Redesigning a nanobody against a SinR family protein

The target is a SinR family protein from the Rhizobium/Agrobacterium group: MTKYFSIATEGMTAAEEKTLAEAWRSYGWWHGIANFWLLRDHTEKMTAASIRDTIRSVAPTARVMVLDVEPATWAGSSLNQANREWLKSYWPPEGK

The starting nanobody, numbered sequentially along its chain: EVQLVESGGGLVQAGGSLRLSCVASGIIISKHVMAWYRQPPGNERDWVATIYGSSTQYADSVKGRFTVSRDNAKNTLYLQMNSLEPEDTATYYCWDANEAIWGQGTLVTVSS

Every structure here, and every gain, loss or tie, is a computed estimate rather than a measurement.

The first mutant combines V33R, N98Y and A100Q in the nanobody, and it ranks far lower than the starting design. Originally, V33 in CDR1 grazes the target's T19, A23 and V58, while in CDR3, N98 rests against target A23 and A100 skims target S50. The mutant has no reliable docked position. All three side chains grow, so crowding is plausible, but no single substitution can be blamed.

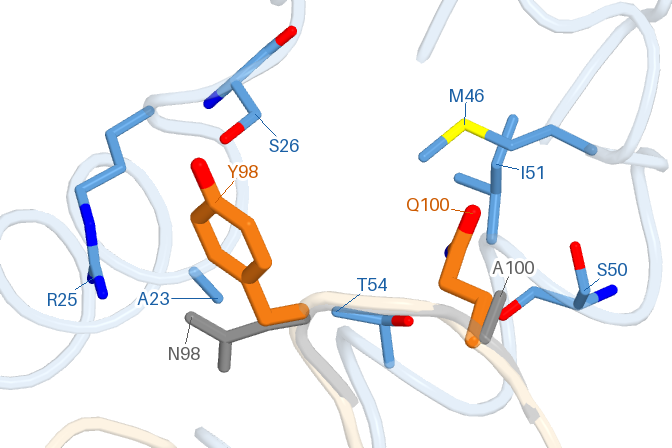
N98Y and A100Q, overlaid on the earlier pose near target A23, R25 and S50, with old side chains gray, new ones orange and target residues blue. The close-ups each come from a single predicted structure, whose polar contacts are dashed; the text counts only contacts that most of the models share.

I28L, in CDR1, has an essentially neutral predicted effect. Neither isoleucine nor leucine keeps a steady contact with the target, so exchanging these similar hydrophobic side chains probably matters little. The starting design remains the incumbent, the best so far.

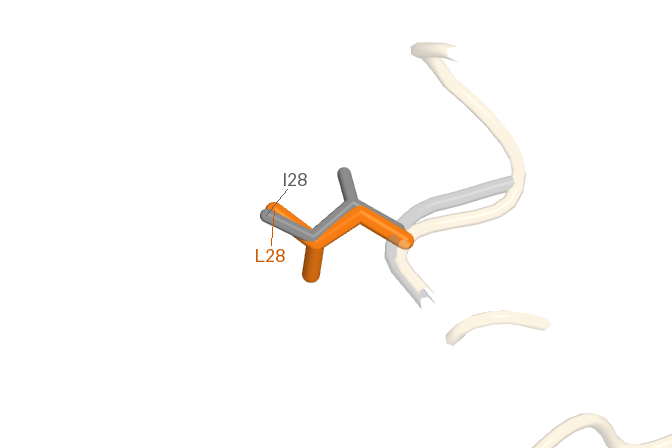
I28L, with no target residue near enough to be drawn.

V33F on its own is predicted to destabilize the complex severely. Valine only brushes target T19, A23 and V58, which might suggest room to fill, yet with phenylalanine the model cannot place the nanobody confidently. The gap is probably too shallow for a rigid ring.

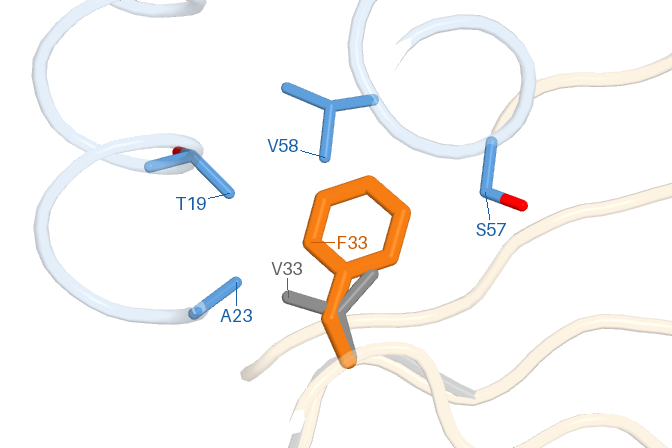
V33F, overlaid on the earlier pose beside target T19, A23, S57 and V58.

With N98L, the nanobody is expected to be a much weaker binder. Leucine packs against target A23 as asparagine did, and its backbone adds a hydrogen bond to target Y27. The contacts do not explain the drop, and an extra bond is evidently no guarantee of a better design.

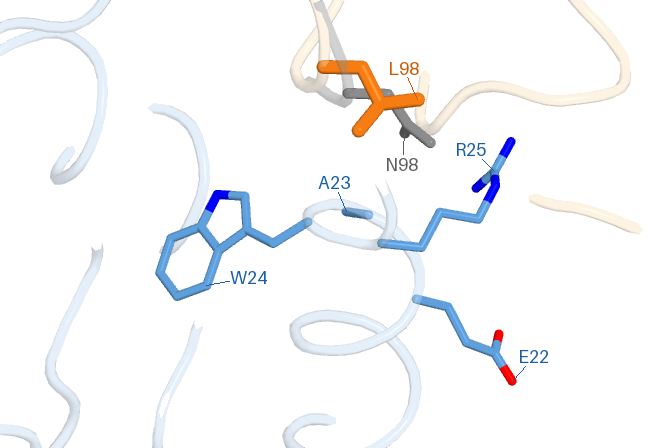
N98L beside target E22, A23, W24 and R25.

Pairing T50H with W95N has a strongly negative predicted effect. The nanobody's T50, in CDR2, packs against target S57 and hydrogen-bonds to its backbone. W95, in CDR3, bonds to the same serine and covers target S50 and D53. The mutant has no dependable pose, perhaps because it disturbs both partners of that serine at once.

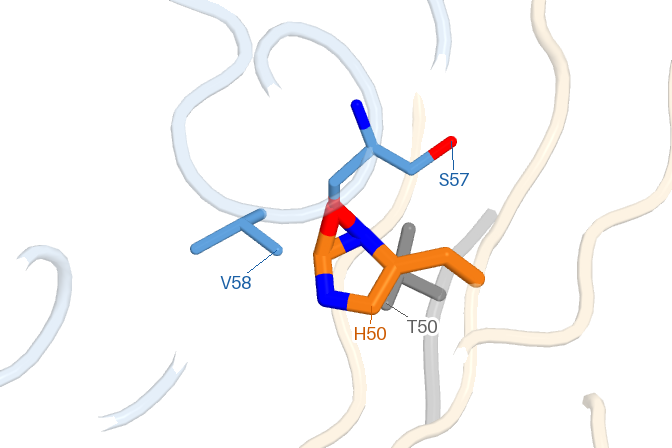
T50H beside target S57 and V58.

A mutant carrying I28L, K31S and Q57K ranks higher and becomes the incumbent. In CDR2, the new K57 keeps glutamine's hydrogen bond to the backbone of target V58 and its packing on target P60, and adds a salt bridge to target E16. In CDR1, S31 hydrogen-bonds to target R25, as the old lysine's backbone did, while L28 still makes no lasting contact.

Since I28L was neutral alone, the other two are likelier contributors. One puts a positive charge by a glutamate and the other removes one near an arginine, but their effects cannot be separated.

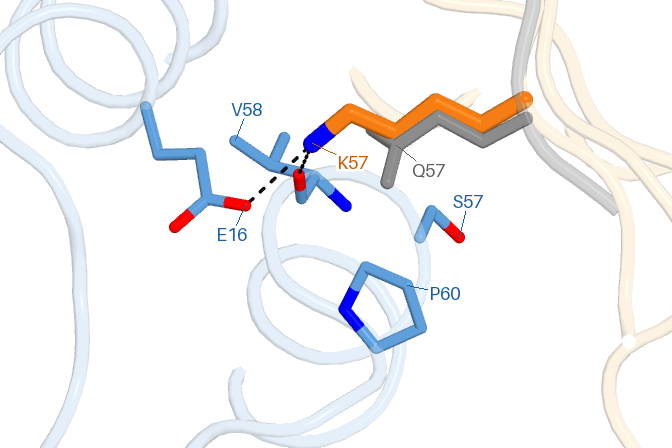
Q57K with target E16, S57, V58 and P60.

V33D together with T50S is predicted to destabilize the complex greatly. No convincing pose replaces the one in which V33 skims target T19, A23 and V58 and the nanobody's T50 holds target S57. Aspartate may be costly to bury against that largely nonpolar patch, and serine keeps threonine's hydroxyl but lacks its methyl group for packing.

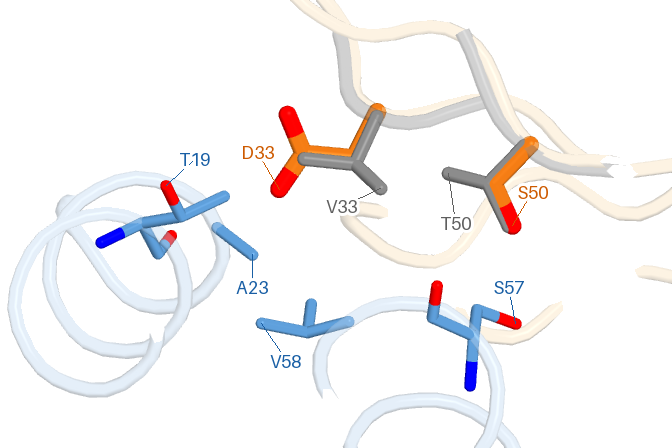
V33D and T50S, overlaid on the earlier pose near target T19, A23, S57 and V58.

The predicted effect of I29V with W95H is positive, and both are carried forward. Position 29, in CDR1, has no steady target contact before or after. Histidine keeps tryptophan's packing on target D53 and hydrogen bond to target S57, but gives up target S50. Elsewhere, V33 settles against target V58 and Y52 regains a hydrogen bond to target E22.

The nanobody also loses T50's packing on target S57, S31's bond to target R25, and a bond the incumbent's N98 backbone made to target Y27. A smaller polar ring may let the surfaces seat better, although I29V could contribute indirectly.

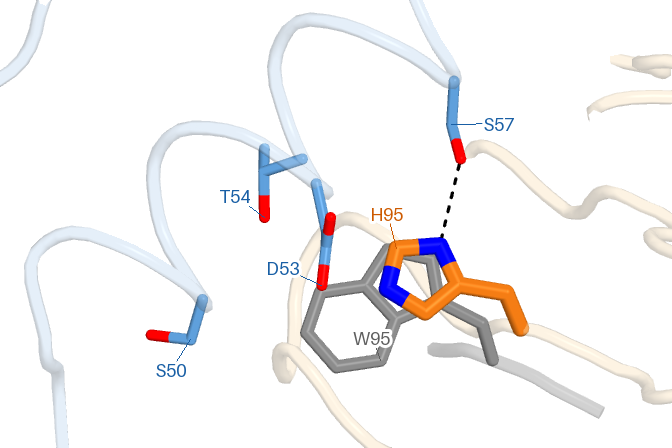
W95H among target S50, D53, T54 and S57.

Y52D plus H95M ranks far below the new incumbent. Y52, in CDR2, had packed on target T19 and bonded to target E22, and H95 had engaged target D53 and S57. The mutant cannot be docked with confidence. Aspartate would bring a negative charge toward E22, and methionine is a poor replacement for histidine as a hydrogen-bond partner, so either could be responsible.

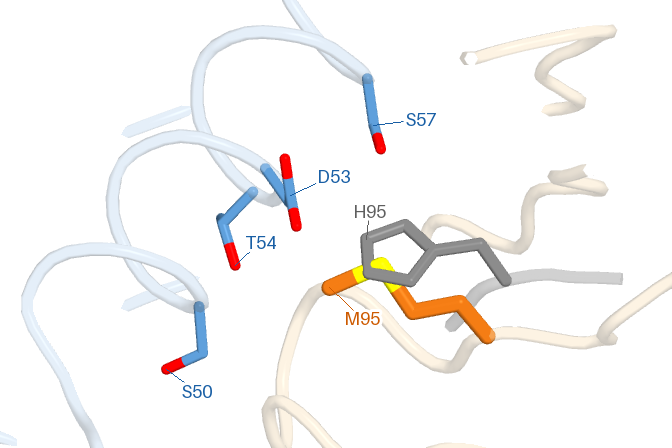
H95M near target S50, D53, T54 and S57.

V33F, now made in the updated incumbent, is again expected to give a much weaker binder. Valine here packs against target V58, and phenylalanine once more leaves the pose uncertain. The smaller residue at position 95 has apparently not opened room for a ring.

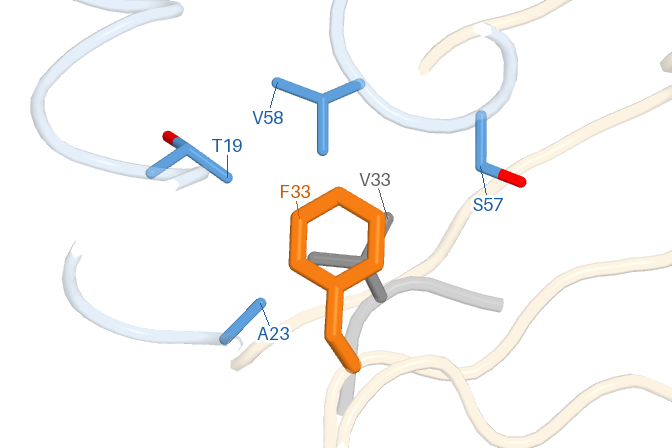
V33F near target T19, A23, S57 and V58.

For S31N with Y52Q, the predicted effect is sharply negative. Serine's faint contact with target R25 disappears with asparagine. Glutamine still packs on target T19 and now hydrogen-bonds to it, but tyrosine's bond to target E22 is gone. The reach of the tyrosine may matter, though the two substitutions are not tested apart.

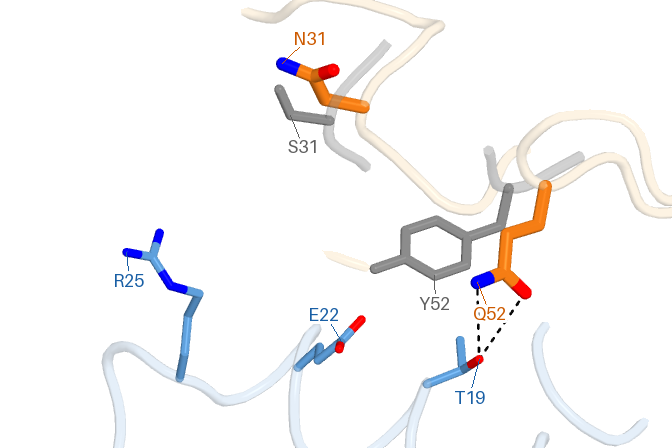
Y52Q and S31N with target T19, E22 and R25.

A35H, at the end of CDR1, ranks much lower. Alanine sits just within reach of target S57, and histidine yields no trustworthy pose. As at position 33, a light contact seems to mark a tight space that cannot take a ring.

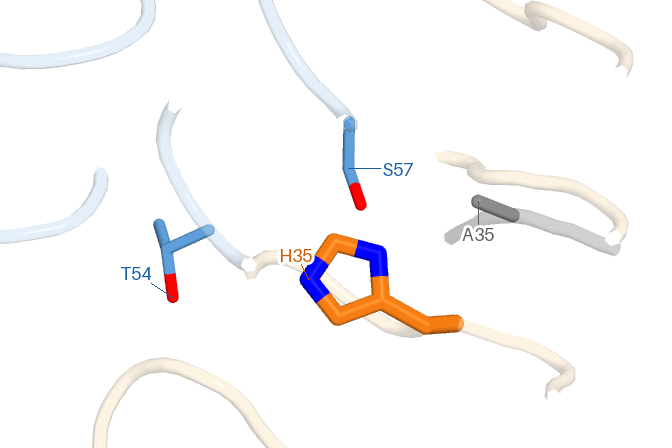
A35H beside target T54 and S57.

The combination of T50N, H95L and A100Y is predicted to be highly destabilizing. In the incumbent, T50 and H95 both hydrogen-bond to target S57, and A100 grazes target S50 and T54. The mutant lacks a credible binding position. Leucine cannot supply histidine's side-chain bond, and asparagine or tyrosine may fit poorly, but the cause is unresolved.

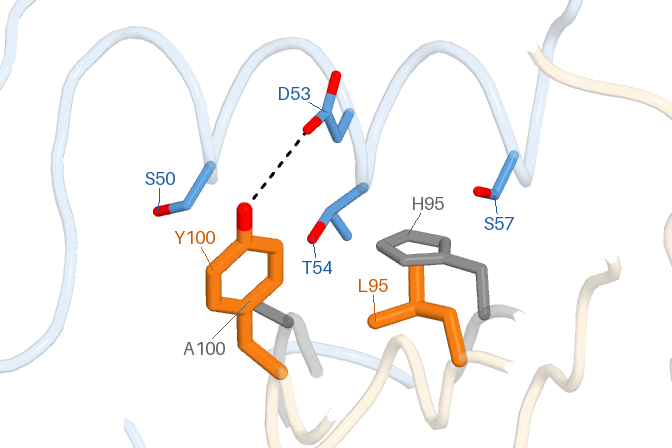
A100Y and H95L near target S50, D53, T54 and S57.

With S31G, V33I and H95F, the design is expected to be a weaker binder, though the drop is less severe. Isoleucine extends valine's packing from target V58 to T19 and A23. Phenylalanine packs on target D53 and T54 but cannot make histidine's hydrogen bond to target S57. Glycine loses the slight contact with target R25, and the nanobody's K57 leaves target P60. The added packing seems not to repay these losses.

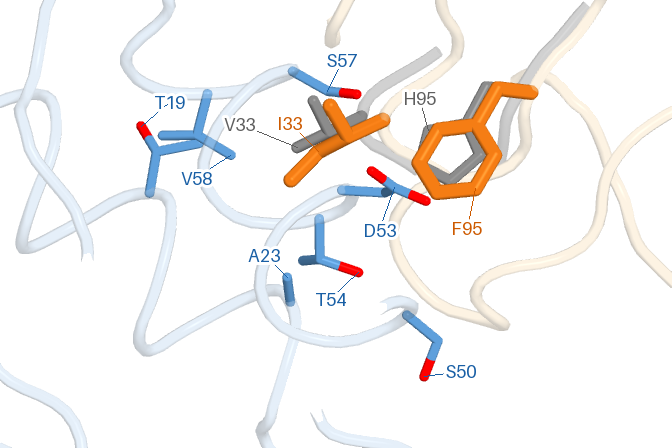
H95F and V33I among target T19, A23, D53, T54, S57 and V58.

H95I with A97L ranks far lower. H95 had held target D53 and S57, while A97, also in CDR3, lay against target T54 and bonded to it through its backbone. No well-defined pose remains. Isoleucine removes a polar ring, and leucine may push the loop too far from the target helix for that backbone bond.

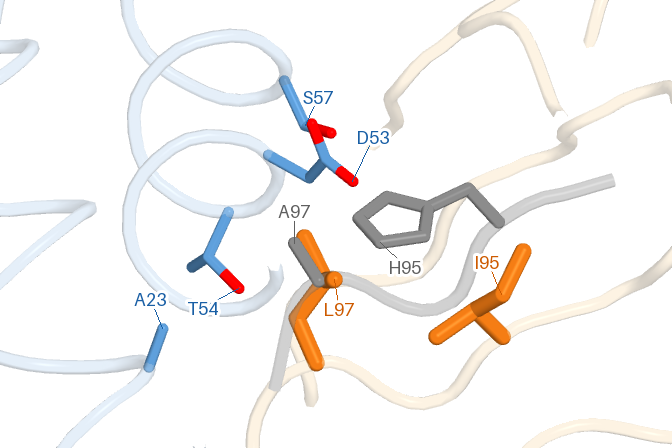
A97L and H95I near target A23, D53, T54 and S57.

Together, Y52H, H95W and A97P have a large negative predicted effect. H52 preserves tyrosine's contacts with target T19 and E22. The restored W95 packs on target S50, without histidine's contacts to D53 and S57. P97 still touches target T54 but loses the backbone hydrogen bond, consistent with proline's lack of an amide hydrogen.

The surrounding contacts shift too. V33 moves from target V58 to A23, and the nanobody's W47 and T50 gain packing on target S57. Framework residue Y37 loses its packing on target R56 and its bond to the backbone of target S57. Tryptophan served in earlier designs, so proline is a reasonable suspect, though an unproven one.

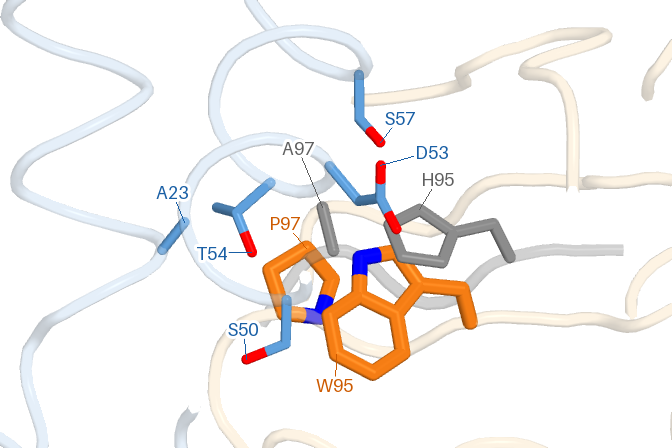
H95W and A97P with target A23, S50, D53, T54 and S57.

A35Y, Y52L and N98K are expected to make a far weaker binder. The old residues touched target S57, T19 with E22, and A23, respectively, and the mutant has no secure pose. Tyrosine probably crowds position 35 as histidine seemed to, leucine cannot hydrogen-bond to E22, and lysine may be unwelcome near target R25.

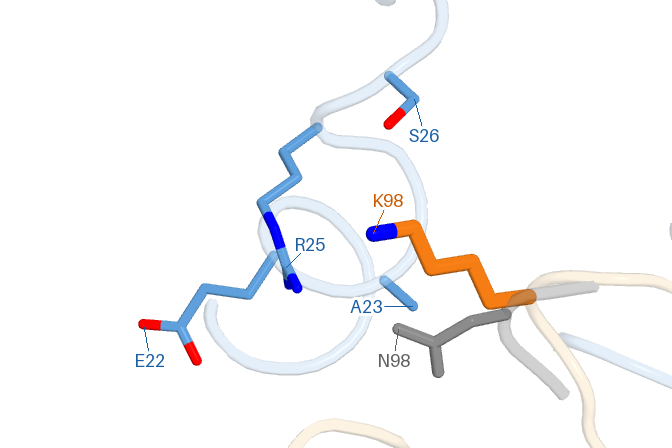
N98K, overlaid on the earlier pose by target E22, A23, R25 and S26.

The mutant with S31N, A35N and N98F also ranks much lower. The light contacts of S31 and A35 with target R25 and S57, and N98's packing on target A23, give way to an uncertain placement. Each side chain grows, and earlier results at positions 35 and 98 make both suspect.

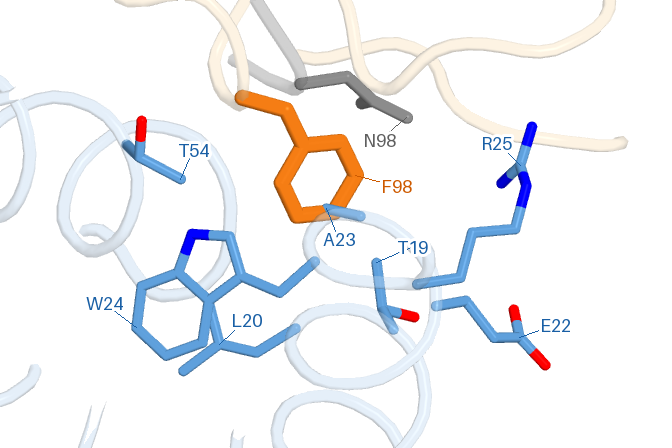
N98F, overlaid on the earlier pose near target T19, E22, A23, R25 and T54.

A100P is predicted to stabilize the complex, and it is kept. Where alanine only skimmed target S50 and T54, proline packs against target M46 and S50. The backbone of neighboring E99 gains a hydrogen bond to target Y27, and that of S31 bonds to target R25. Proline's compact ring may both fill a small space and hold CDR3 in a useful shape.

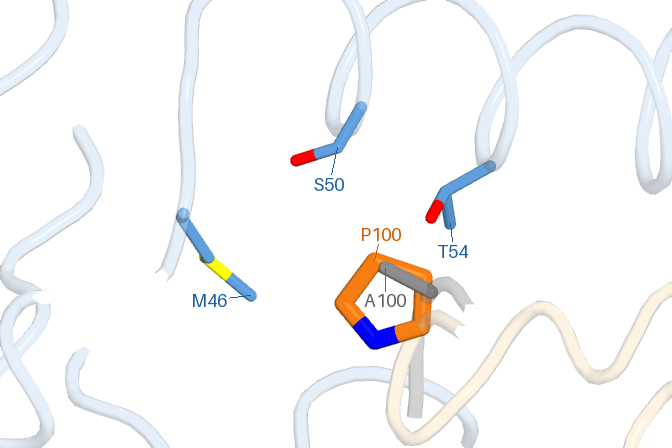
A100P beside target M46, S50 and T54.

This mutant is the best overall, carrying I28L, I29V, K31S, Q57K, W95H and A100P. It ranks far higher than the starting design and has a confidently predicted interface.

Its sequence is: EVQLVESGGGLVQAGGSLRLSCVASGILVSSHVMAWYRQPPGNERDWVATIYGSSTKYADSVKGRFTVSRDNAKNTLYLQMNSLEPEDTATYYCHDANEPIWGQGTLVTVSS

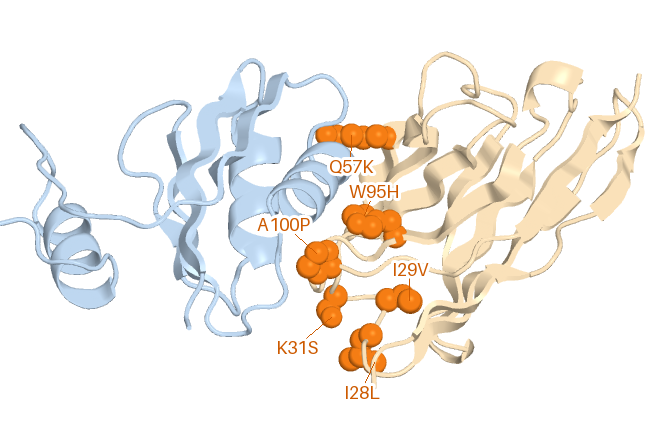
The whole final complex, with the target pale blue, the nanobody pale orange and side chains that differ from the start as orange spheres.

The predictions favor a binder that fits closely along the target helix bearing D53, T54 and S57, with S57 as a hub for hydrogen bonds from the nanobody's Y37, T50 and H95. Position 95 does best with a ring that can hydrogen-bond. Nonaromatic replacements there all lose the pose, though always alongside other substitutions. A97 lies against target T54, and the framework contributes through Y37 and R45 at target R56, W47 at target P60, and W102 at target D53.

Around that core, the favored design has tyrosine at 52 to span target T19 and E22, lysine at 57 to reach target E16, serine at 31 near target R25, and proline at 100 against target M46 and S50. Among these, only the proline's benefit is isolated.

The predictions argue most clearly against rings at positions 33 and 35, where valine and alanine seem to suit the space, and against leucine in place of N98. With less certainty, they disfavor other large residues at 97 and 98, charge at 33, and trading away hydrogen bonds to target S57, T54 or E22 for more hydrophobic bulk.